# Designing a minibinder for a tardigrade SleB domain protein

The target is the cell wall hydrolase SleB domain-containing protein from Hypsibius exemplaris.

Target sequence: MAPDPKPGSNAFEVLQKTIYGEARGESKAGQVAVAWVIKNRVDQNKSYWGGDSYEGVCMHPRQFECWNKGDIAVKELDAFNQIGAWLPTVFKDHPDLTKKADHFHNPGTDTQNNPATGGKPNWLANVEKTVEIGDHRFYRTKFEFR

Starting minibinder: SKKIKKFEKILELLEKLAKALNKDAEKEIAKRRKKIEKELKKGSEKSFKKQKKNIQSLYLIAGGANYNQDLTEEEKELMKEIDKLLKEV

In silico complex, binder last:
């Protein structure tokens, strides 16, 4: 298993930016849930998710929308810094509320980005929903599809 | 049969989709395709239903976690054709 990212590392910065970009308007619980999805992917070490590094997982093409236009501009510094304050100990301080989720989406925004399917991800049949937190729905890949 | 040929077309299109969207998925999709095609040769409706679910999991791998991506028109058309064929099987 990859070590938890340490403050000052590239892995930590990339993780912080990803949580900011995906969930800056969500509650802390919602932001922590996104951190856990990323860690759960790192632990699974799938090449198609970017492997076993935080940088690889977070910045893997088309996996996290916030990276689609290049580097993430931090316009809301207070929200970004609040994430940075709890992130160093997040996986020690907070259990995985997502129950090993490896996917999430905002159903309110998917229609705008995939009109061909009415906004529903084609993968829904292959996952089980674990929790809803704020605007996000979290899912775990069913064992038979791993 | 006509149903098996549709499944094989779907698999071909999913490999094209992975090349466009997630090149790192190509090897895993090719590996799963071999298993799916072997099971499809059994020809039973039970096998077809099971393999349809396995084929849908390739979307999970090819398209990634979020469909919140800017898709080209070619990518959109590819996905529409796959979805159409999936409804027919």
């Amino acid at each position: 298993m990859a070590p938890d990212p340490k403050p000052g590392s590239n892995a930590f910065e990339v993780l912080q930016k990803t949580i900011y970009g995906e969930a800056r308007g969500e509650s802390k619980a919602g932001q922590v849930a996104v951190a856990w999805v990323i860690k759960n992917r790192v632990d699974q070490n799938k090449s198609y998710w970017g492997g076993d590094s935080y940088e690889g997982v977070c910045m893997h093409p088309r996996q996290f929308e916030c990276w689609n236009k290049g580097d993430i501009a931090v316009k809301e510094l207070d929200a970004f810094n609040q994430i940075g304050a709890w992130l160093p100990t997040v996986f020690k301080d907070h259990p995985d509320l997502t129950k090993k989720a490896d996917h999430f989406h905002n159903p309110g925004t998917d229609t705008q980005n995939n009109p061909a399917t009415g906004g529903k991800p084609n993968w829904l049949a292959n996952v089980e929903k674990t929790v809803e937190i704020g605007d996000h729905r979290f899912y775990r890949t069913k064992f038979e599809f791993r | 049969s006509k149903k098996i040929k549709k499944f094989e077309k779907i698999l071909e299109l999913l490999e094209k989709l992975a090349k466009a969207l997630n090149k790192d998925a190509e090897k895993e999709i090719a590996k799963r395709r071999k298993k799916i095609e072997k099971e499809l040769k059994k020809g039973s409706e039970k096998s077809f239903k099971k393999q349809k679910k396995n084929i849908q999991s390739l979307y999970l791998i090819a398209g990634g976690a979020n469909y919140n991506q800017d898709l080209t028109e070619e990518e959109k058309e590819l996905m529409k054709e796959i979805d159409k064929l999936l409804k027919e099987v």

Every structure and binding change described here is a computed prediction, not something observed in an experiment.

## Facing the target's Arg62, His60 and Tyr48

As for E75A, the binder is predicted to end up binding worse than the starting design, our first incumbent. In that design, Glu75 on the binder's helix 4 forms a salt bridge with Arg62 in a target loop. Alanine has neither the charge nor the reach to do this, and the model finds no convincing placement for the mutant. The missing charge pair is the likely cause.

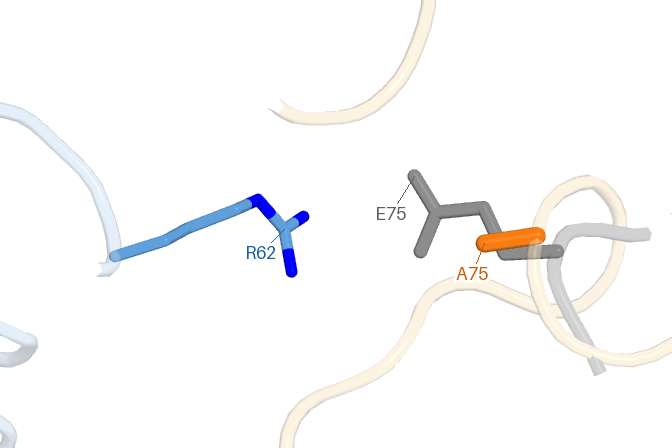
E75A beside the target's Arg62, with the mutant laid onto the earlier pose; in the close-ups, old side chains are gray, new ones orange and target residues blue. Throughout, dashed lines are the polar contacts of just the one model drawn; the text counts only contacts that most of the models share.

Against the target, the D24F form is expected to perform worse than the incumbent. The binder's Asp24, on helix 2, rests against the target's His60 and hydrogen bonds through its backbone to the target's Ser47. Phenylalanine puts a large, nonpolar ring where a small acid was. The mutant's pose is uncertain, so either the added bulk or the lost charge could be responsible.

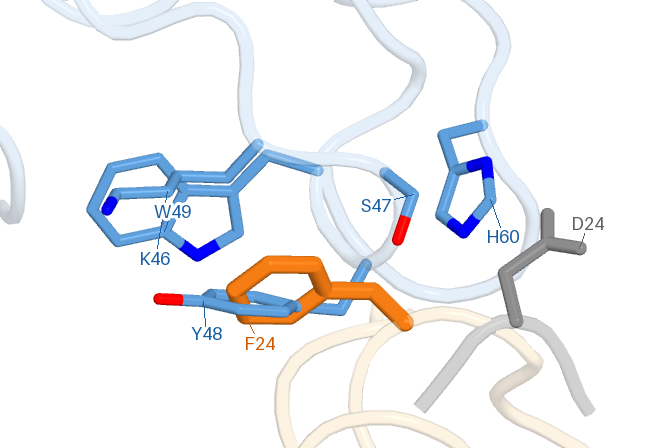
D24F laid onto the earlier pose, near the target's Ser47, Tyr48, Trp49 and His60.

The predicted effect of D24H on binding is negative. Histidine can form hydrogen bonds, but it is still larger than aspartate and carries no negative charge. Again no reliable complex emerges, which suggests that polarity alone is not enough beside the target's His60.

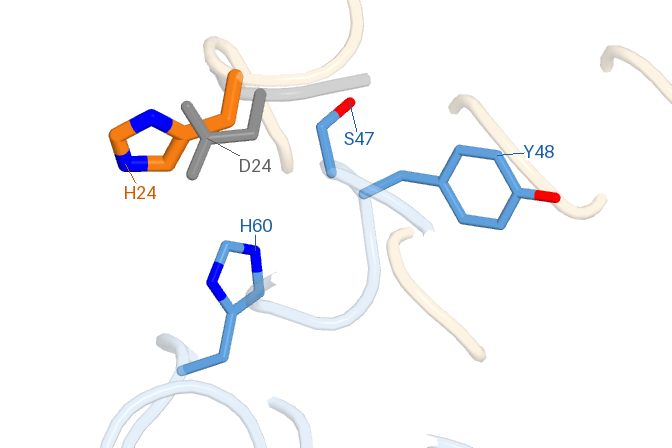
D24H with the target's Ser47, Tyr48 and His60.

With D24N, the binder also ends up binding worse in the model, and its position on the target is unsettled. Asparagine is almost the same size as aspartate, so bulk cannot easily explain this one. Phenylalanine, histidine and asparagine all remove the carboxylate, which may be needed to interact with the target's His60 or to steady the start of the binder's helix 2.

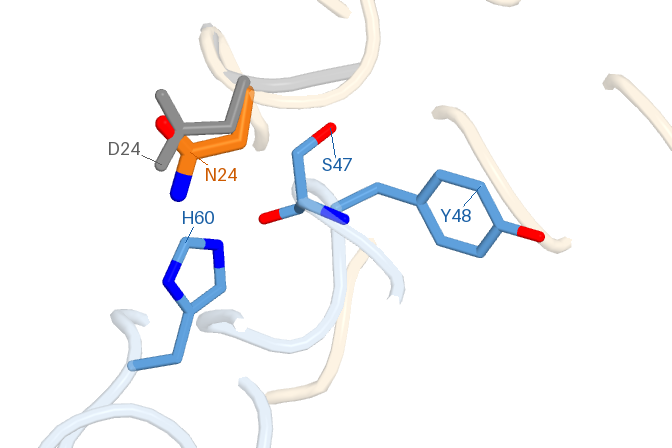
D24N laid onto the earlier pose, with the target's Ser47, Tyr48 and His60.

The N22Y form is predicted to perform worse than the incumbent. Asn22 sits in the binder loop just before helix 2, where it hydrogen bonds to the target's His60 and to the backbone of the target's Tyr48. Tyrosine holds its polar group much farther from the main chain and probably cannot reproduce that arrangement. The mutant yields no dependable pose in which to check.

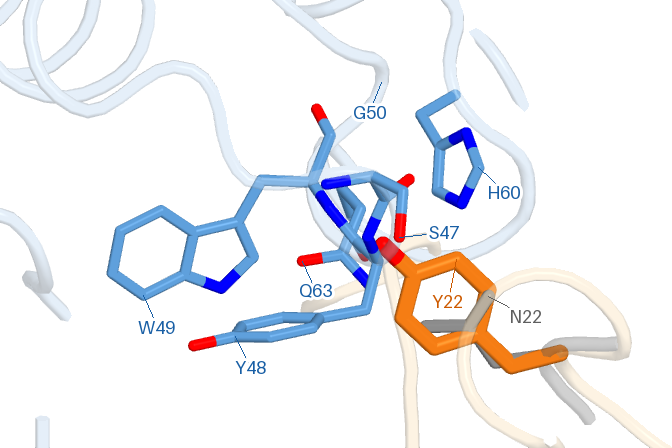
N22Y laid onto the earlier pose, among the target's Ser47, Tyr48, Trp49, His60 and Gln63.

## Helix 3 and the loop that follows it

The computed effect of K53D on binding is neutral. Lys53, on the binder's helix 3, lies against the target's Phe145. Aspartate keeps that contact and adds a hydrogen bond from its backbone to the target's Asn126, while the binder's Gln69 slips off the target's Arg62. Reversing the charge makes so little difference that charge seems unimportant here. The incumbent keeps its lysine.

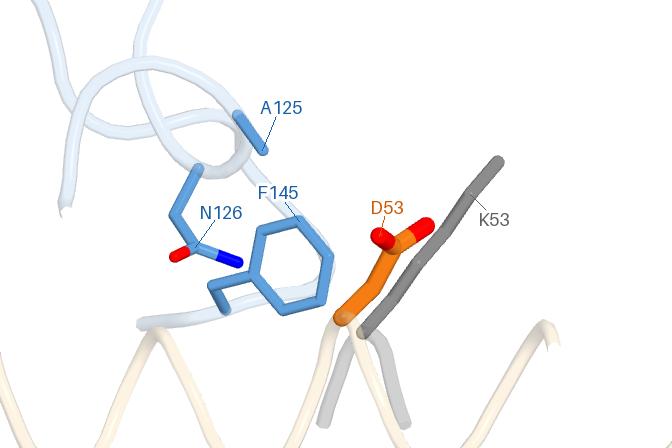
K53D with the target's Ala125, Asn126 and Phe145.

As for N66L, the binder is modelled as binding about as well as before. Asn66, in the binder loop after helix 3, only grazes the target's Arg62, Gln63, Phe64 and Phe104. Leucine is similarly aloof, brushing the target's Arg62, Gln112 and Trp123, so its hydrophobic surface apparently finds little to bury. The binder's Arg32 also loses its hydrogen bond to the backbone of the target's Phe145. The replacement is not kept.

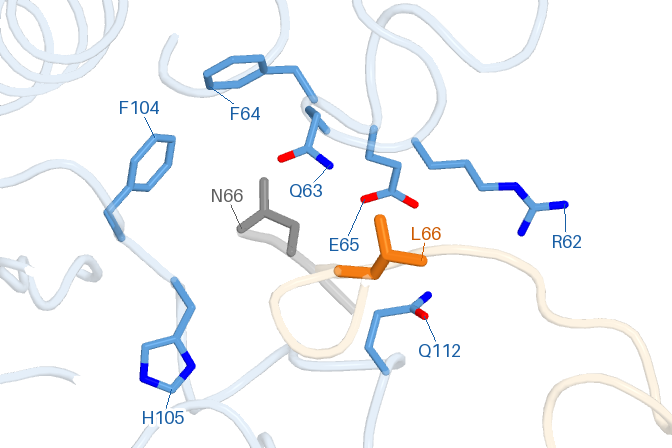
N66L with target residues including Arg62, Gln63, Phe64, Phe104 and Gln112.

Against the target, the I61T form is predicted to do worse than the incumbent. Ile61, on the binder's helix 3, packs against the ring of the target's Tyr48. Threonine is branched like isoleucine but smaller and partly polar, and the model cannot place this mutant with confidence. The ring probably needs a fuller hydrophobic partner.

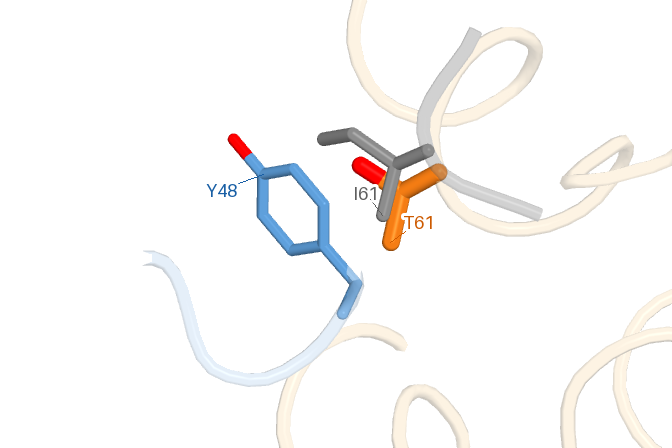
I61T beside the target's Tyr48.

The expected effect of N66K on binding is neutral. Lysine reaches farther than the original asparagine, lying along the target's Gln63 and hydrogen bonding to the backbone of the target's Phe104. These contacts bring no clear gain, perhaps because pinning down a long, flexible side chain has its own cost. Position 66 has now tolerated both a hydrophobic and a positive residue, and Asn66 stays.

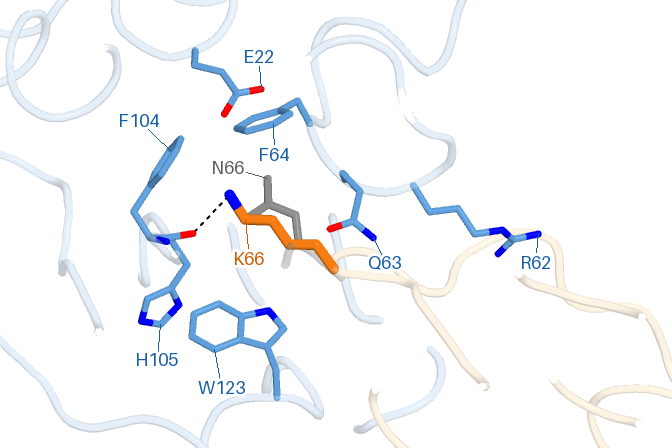
N66K with target residues including Glu22, Gln63, Phe64 and Phe104.

With Y67F, the binder is predicted to end up binding better. Tyr67, in the same binder loop, leans on the target's Trp123, whereas phenylalanine settles against the target's Gln63 and Phe64. The binder's Gln69 shifts too, giving up its packing on the target's Arg62 to contact the target's Asn113 and hydrogen bond to its Glu65. The only chemical difference is a hydroxyl group, and removing it may let the loop sit more comfortably. This mutant becomes the incumbent.

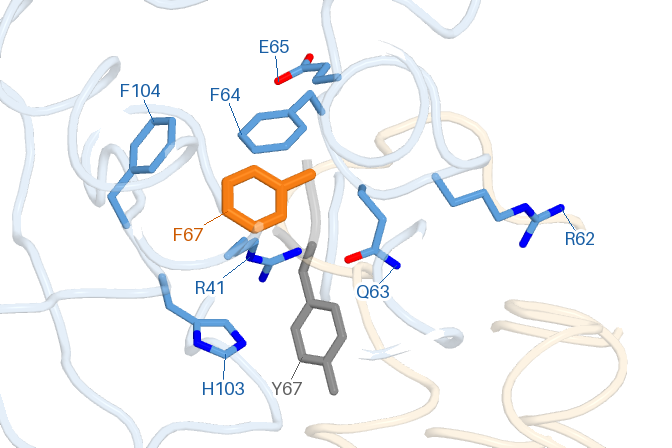
Y67F with the old binder laid onto the new pose, near the target's Gln63, Phe64, Glu65, His103 and Phe104.

The Q69E form performs worse than the new incumbent in the prediction. The binder's Gln69 hydrogen bonds to the target's Glu65 and packs against that residue and Asn113, but glutamate holds no lasting contact with the target. Exchanging the amide for an acid removes a hydrogen bond donor and brings a negative charge toward Glu65, which plausibly pushes the side chain away. Contacts shift elsewhere as well: the binder's Leu60 gains the target's His103, while the binder's Lys53 loses the target's Asn126 and Phe145.

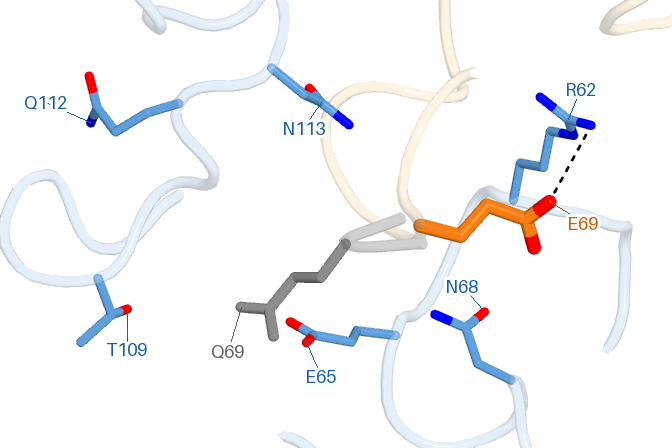
Q69E with target residues including Arg62, Glu65, Gln112 and Asn113.

## Along helices 2, 3 and 4

The predicted effect of E28V on binding is strongly negative. Glu28, on the binder's helix 2, packs against the target's Tyr48, the same ring that the binder's Ile61 touches. Valine is more hydrophobic, but it may be too short to reach the ring, and its branched shape is less suited to a helix. With no trustworthy pose for the mutant, these explanations remain guesses.

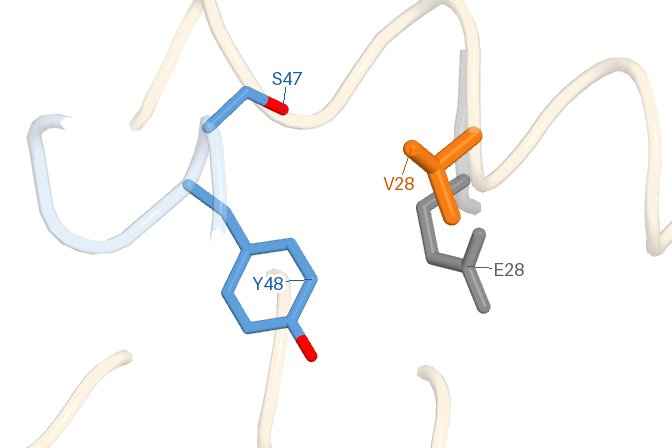
E28V with the target's Ser47 and Tyr48.

As for Q56T, the binder is predicted to end up binding far better. Gln56, on the binder's helix 3, hardly meets the target's Ala125 and Asn126. The shorter threonine packs against the target's Asn122 and hydrogen bonds to Asn126. The binder's Leu60, one helical turn along, gains packing on the target's His103 and Val127, and the binder's Ala65 reaches the target's Arg41.

Some contacts go, including those of the binder's Leu21 with the target's Arg62 and the hydrogen bond from the binder's Gln69 to the target's Glu65. Still, a compact side chain that can both pack and hydrogen bond seems to let helix 3 seat more snugly. The incumbent now carries Q56T/Y67F.

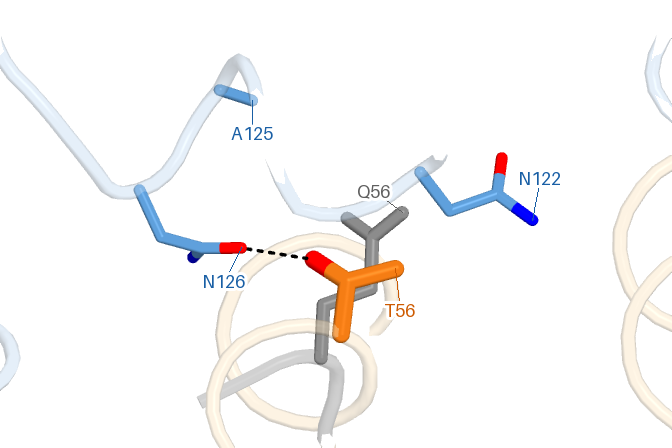
Q56T with the target's Asn122, Ala125 and Asn126.

Against the target, the M79Q form is expected to perform on a par with the incumbent. Met79, on the binder's helix 4, touches the target's Gln112, while glutamine touches the target's Thr117 instead. The binder's Leu60 loses its packing on the target's His103 and Val127, but the backbones of binder residues 60 and 64 gain hydrogen bonds to the target's Trp49 and Trp123, respectively. The changes appear to balance, and methionine is retained.

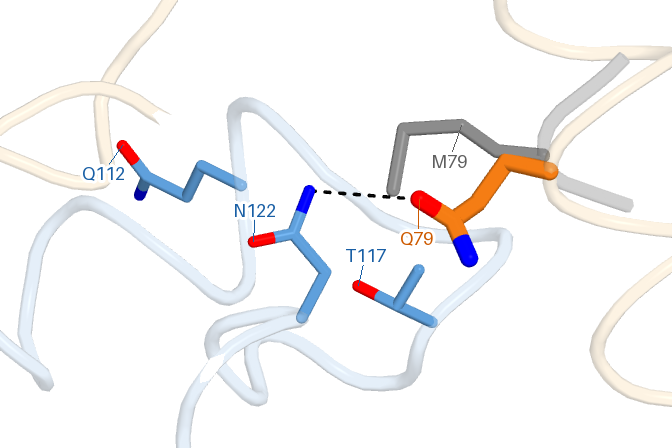
M79Q with the target's Gln112, Thr117 and Asn122.

## Binder positions 67 and 75

The modelled effect of F67E on binding is strongly negative. In the current incumbent, the binder's Phe67 nestles among the target's His103, His105, Trp123 and Tyr139, and its backbone hydrogen bonds to the target's Phe104 and Gln112. Glutamate gives up these contacts and lands close to the target's Glu65 and Asp110, both negative like itself. The binder's Leu60 also leaves the target's His103 and Val127. Charge repulsion is a likely contributor, although the ring has been removed at the same time.

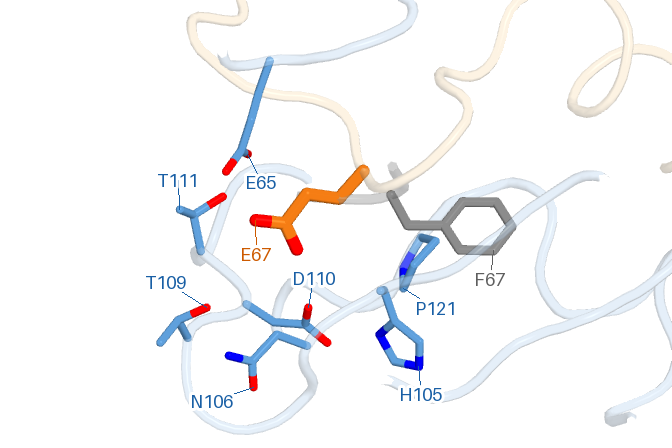
F67E with target residues including Glu65, His105, Asn106 and Asp110.

With E75K, the binder is predicted to end up binding far worse. The salt bridge between the binder's Glu75 and the target's Arg62 gives way to two positive charges side by side. The binder's Asp24 also stops packing on the target's His60, and the binder's Ala65 loses its hold on the target's Arg41 and Gln63. Together with the earlier alanine mutant, this points to a preference for negative charge at position 75.

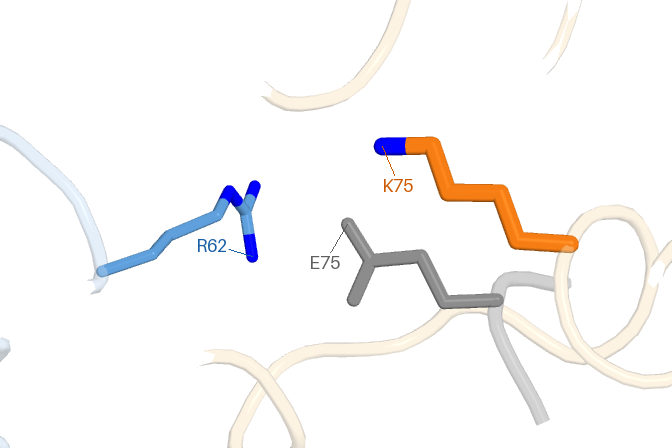
E75K beside the target's Arg62.

The F67G form is computed to perform on a par with the incumbent. Glycine has no side chain to fill the aromatic pocket, and only skims the target's Phe104, Asn113, Pro121 and Trp123. Elsewhere, the binder's Asn22 gains packing on the target's Tyr48, its Leu60 trades the target's Val127 for Phe145, and its Gly64 hydrogen bonds to the target's Trp123. These shifts do not fully explain why losing the ring costs so little. The result does suggest that glutamate's problem is mainly its charge. Phe67 stays.

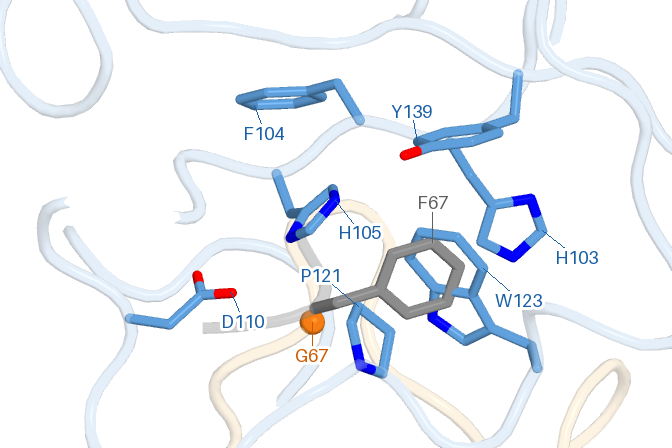
F67G with target residues including His103, Phe104, His105, Trp123 and Tyr139.

## What the target wants

The best design overall is Q56T/Y67F, which has a confidently modelled interface and is predicted to bind far better than the starting design.

Final minibinder: SKKIKKFEKILELLEKLAKALNKDAEKEIAKRRKKIEKELKKGSEKSFKKQKKNITSLYLIAGGANFNQDLTEEEKELMKEIDKLLKEV

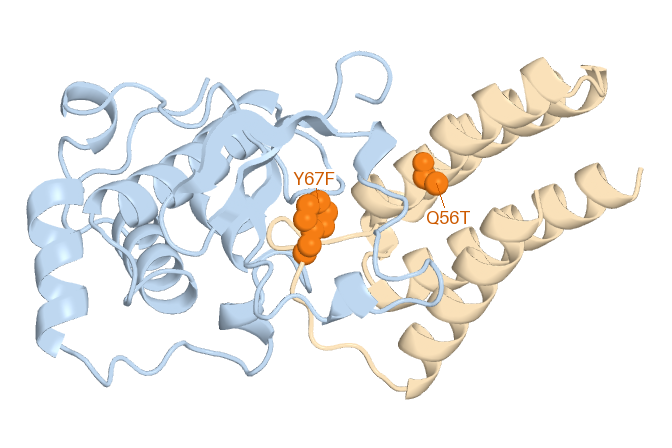
The final complex, with the target pale blue, the binder pale orange and the side chains that differ from the start shown as orange spheres.

Around the target's Tyr48, His60 and Arg62, the predictions favor the binder's original residues. They call for a small amide at Asn22 and an acid at Asp24, both hydrogen bonding to His60 in the final model. The long Glu28 and hydrophobic Ile61 cover Tyr48, and the negative Glu75 pairs with Arg62.

Toward the target's Asn122 and Asn126, they favor a compact, polar threonine at binder position 56, with the binder's Leu60 packed against the target's His103, Trp123 and Val127. At binder position 67, phenylalanine is preferred to tyrosine, though glycine does about as well once Thr56 is present. Binder positions 53, 66 and 79 tolerate the replacements tried.

The predictions argue against acids at binder positions 67 and 69, near the target's acidic Glu65, and against removing or reversing the charge at position 75. They also disfavor bulky rings at 22 and 24, even a neutral amide at 24, and shorter side chains at 28 and 61, where the binder meets the target's Tyr48.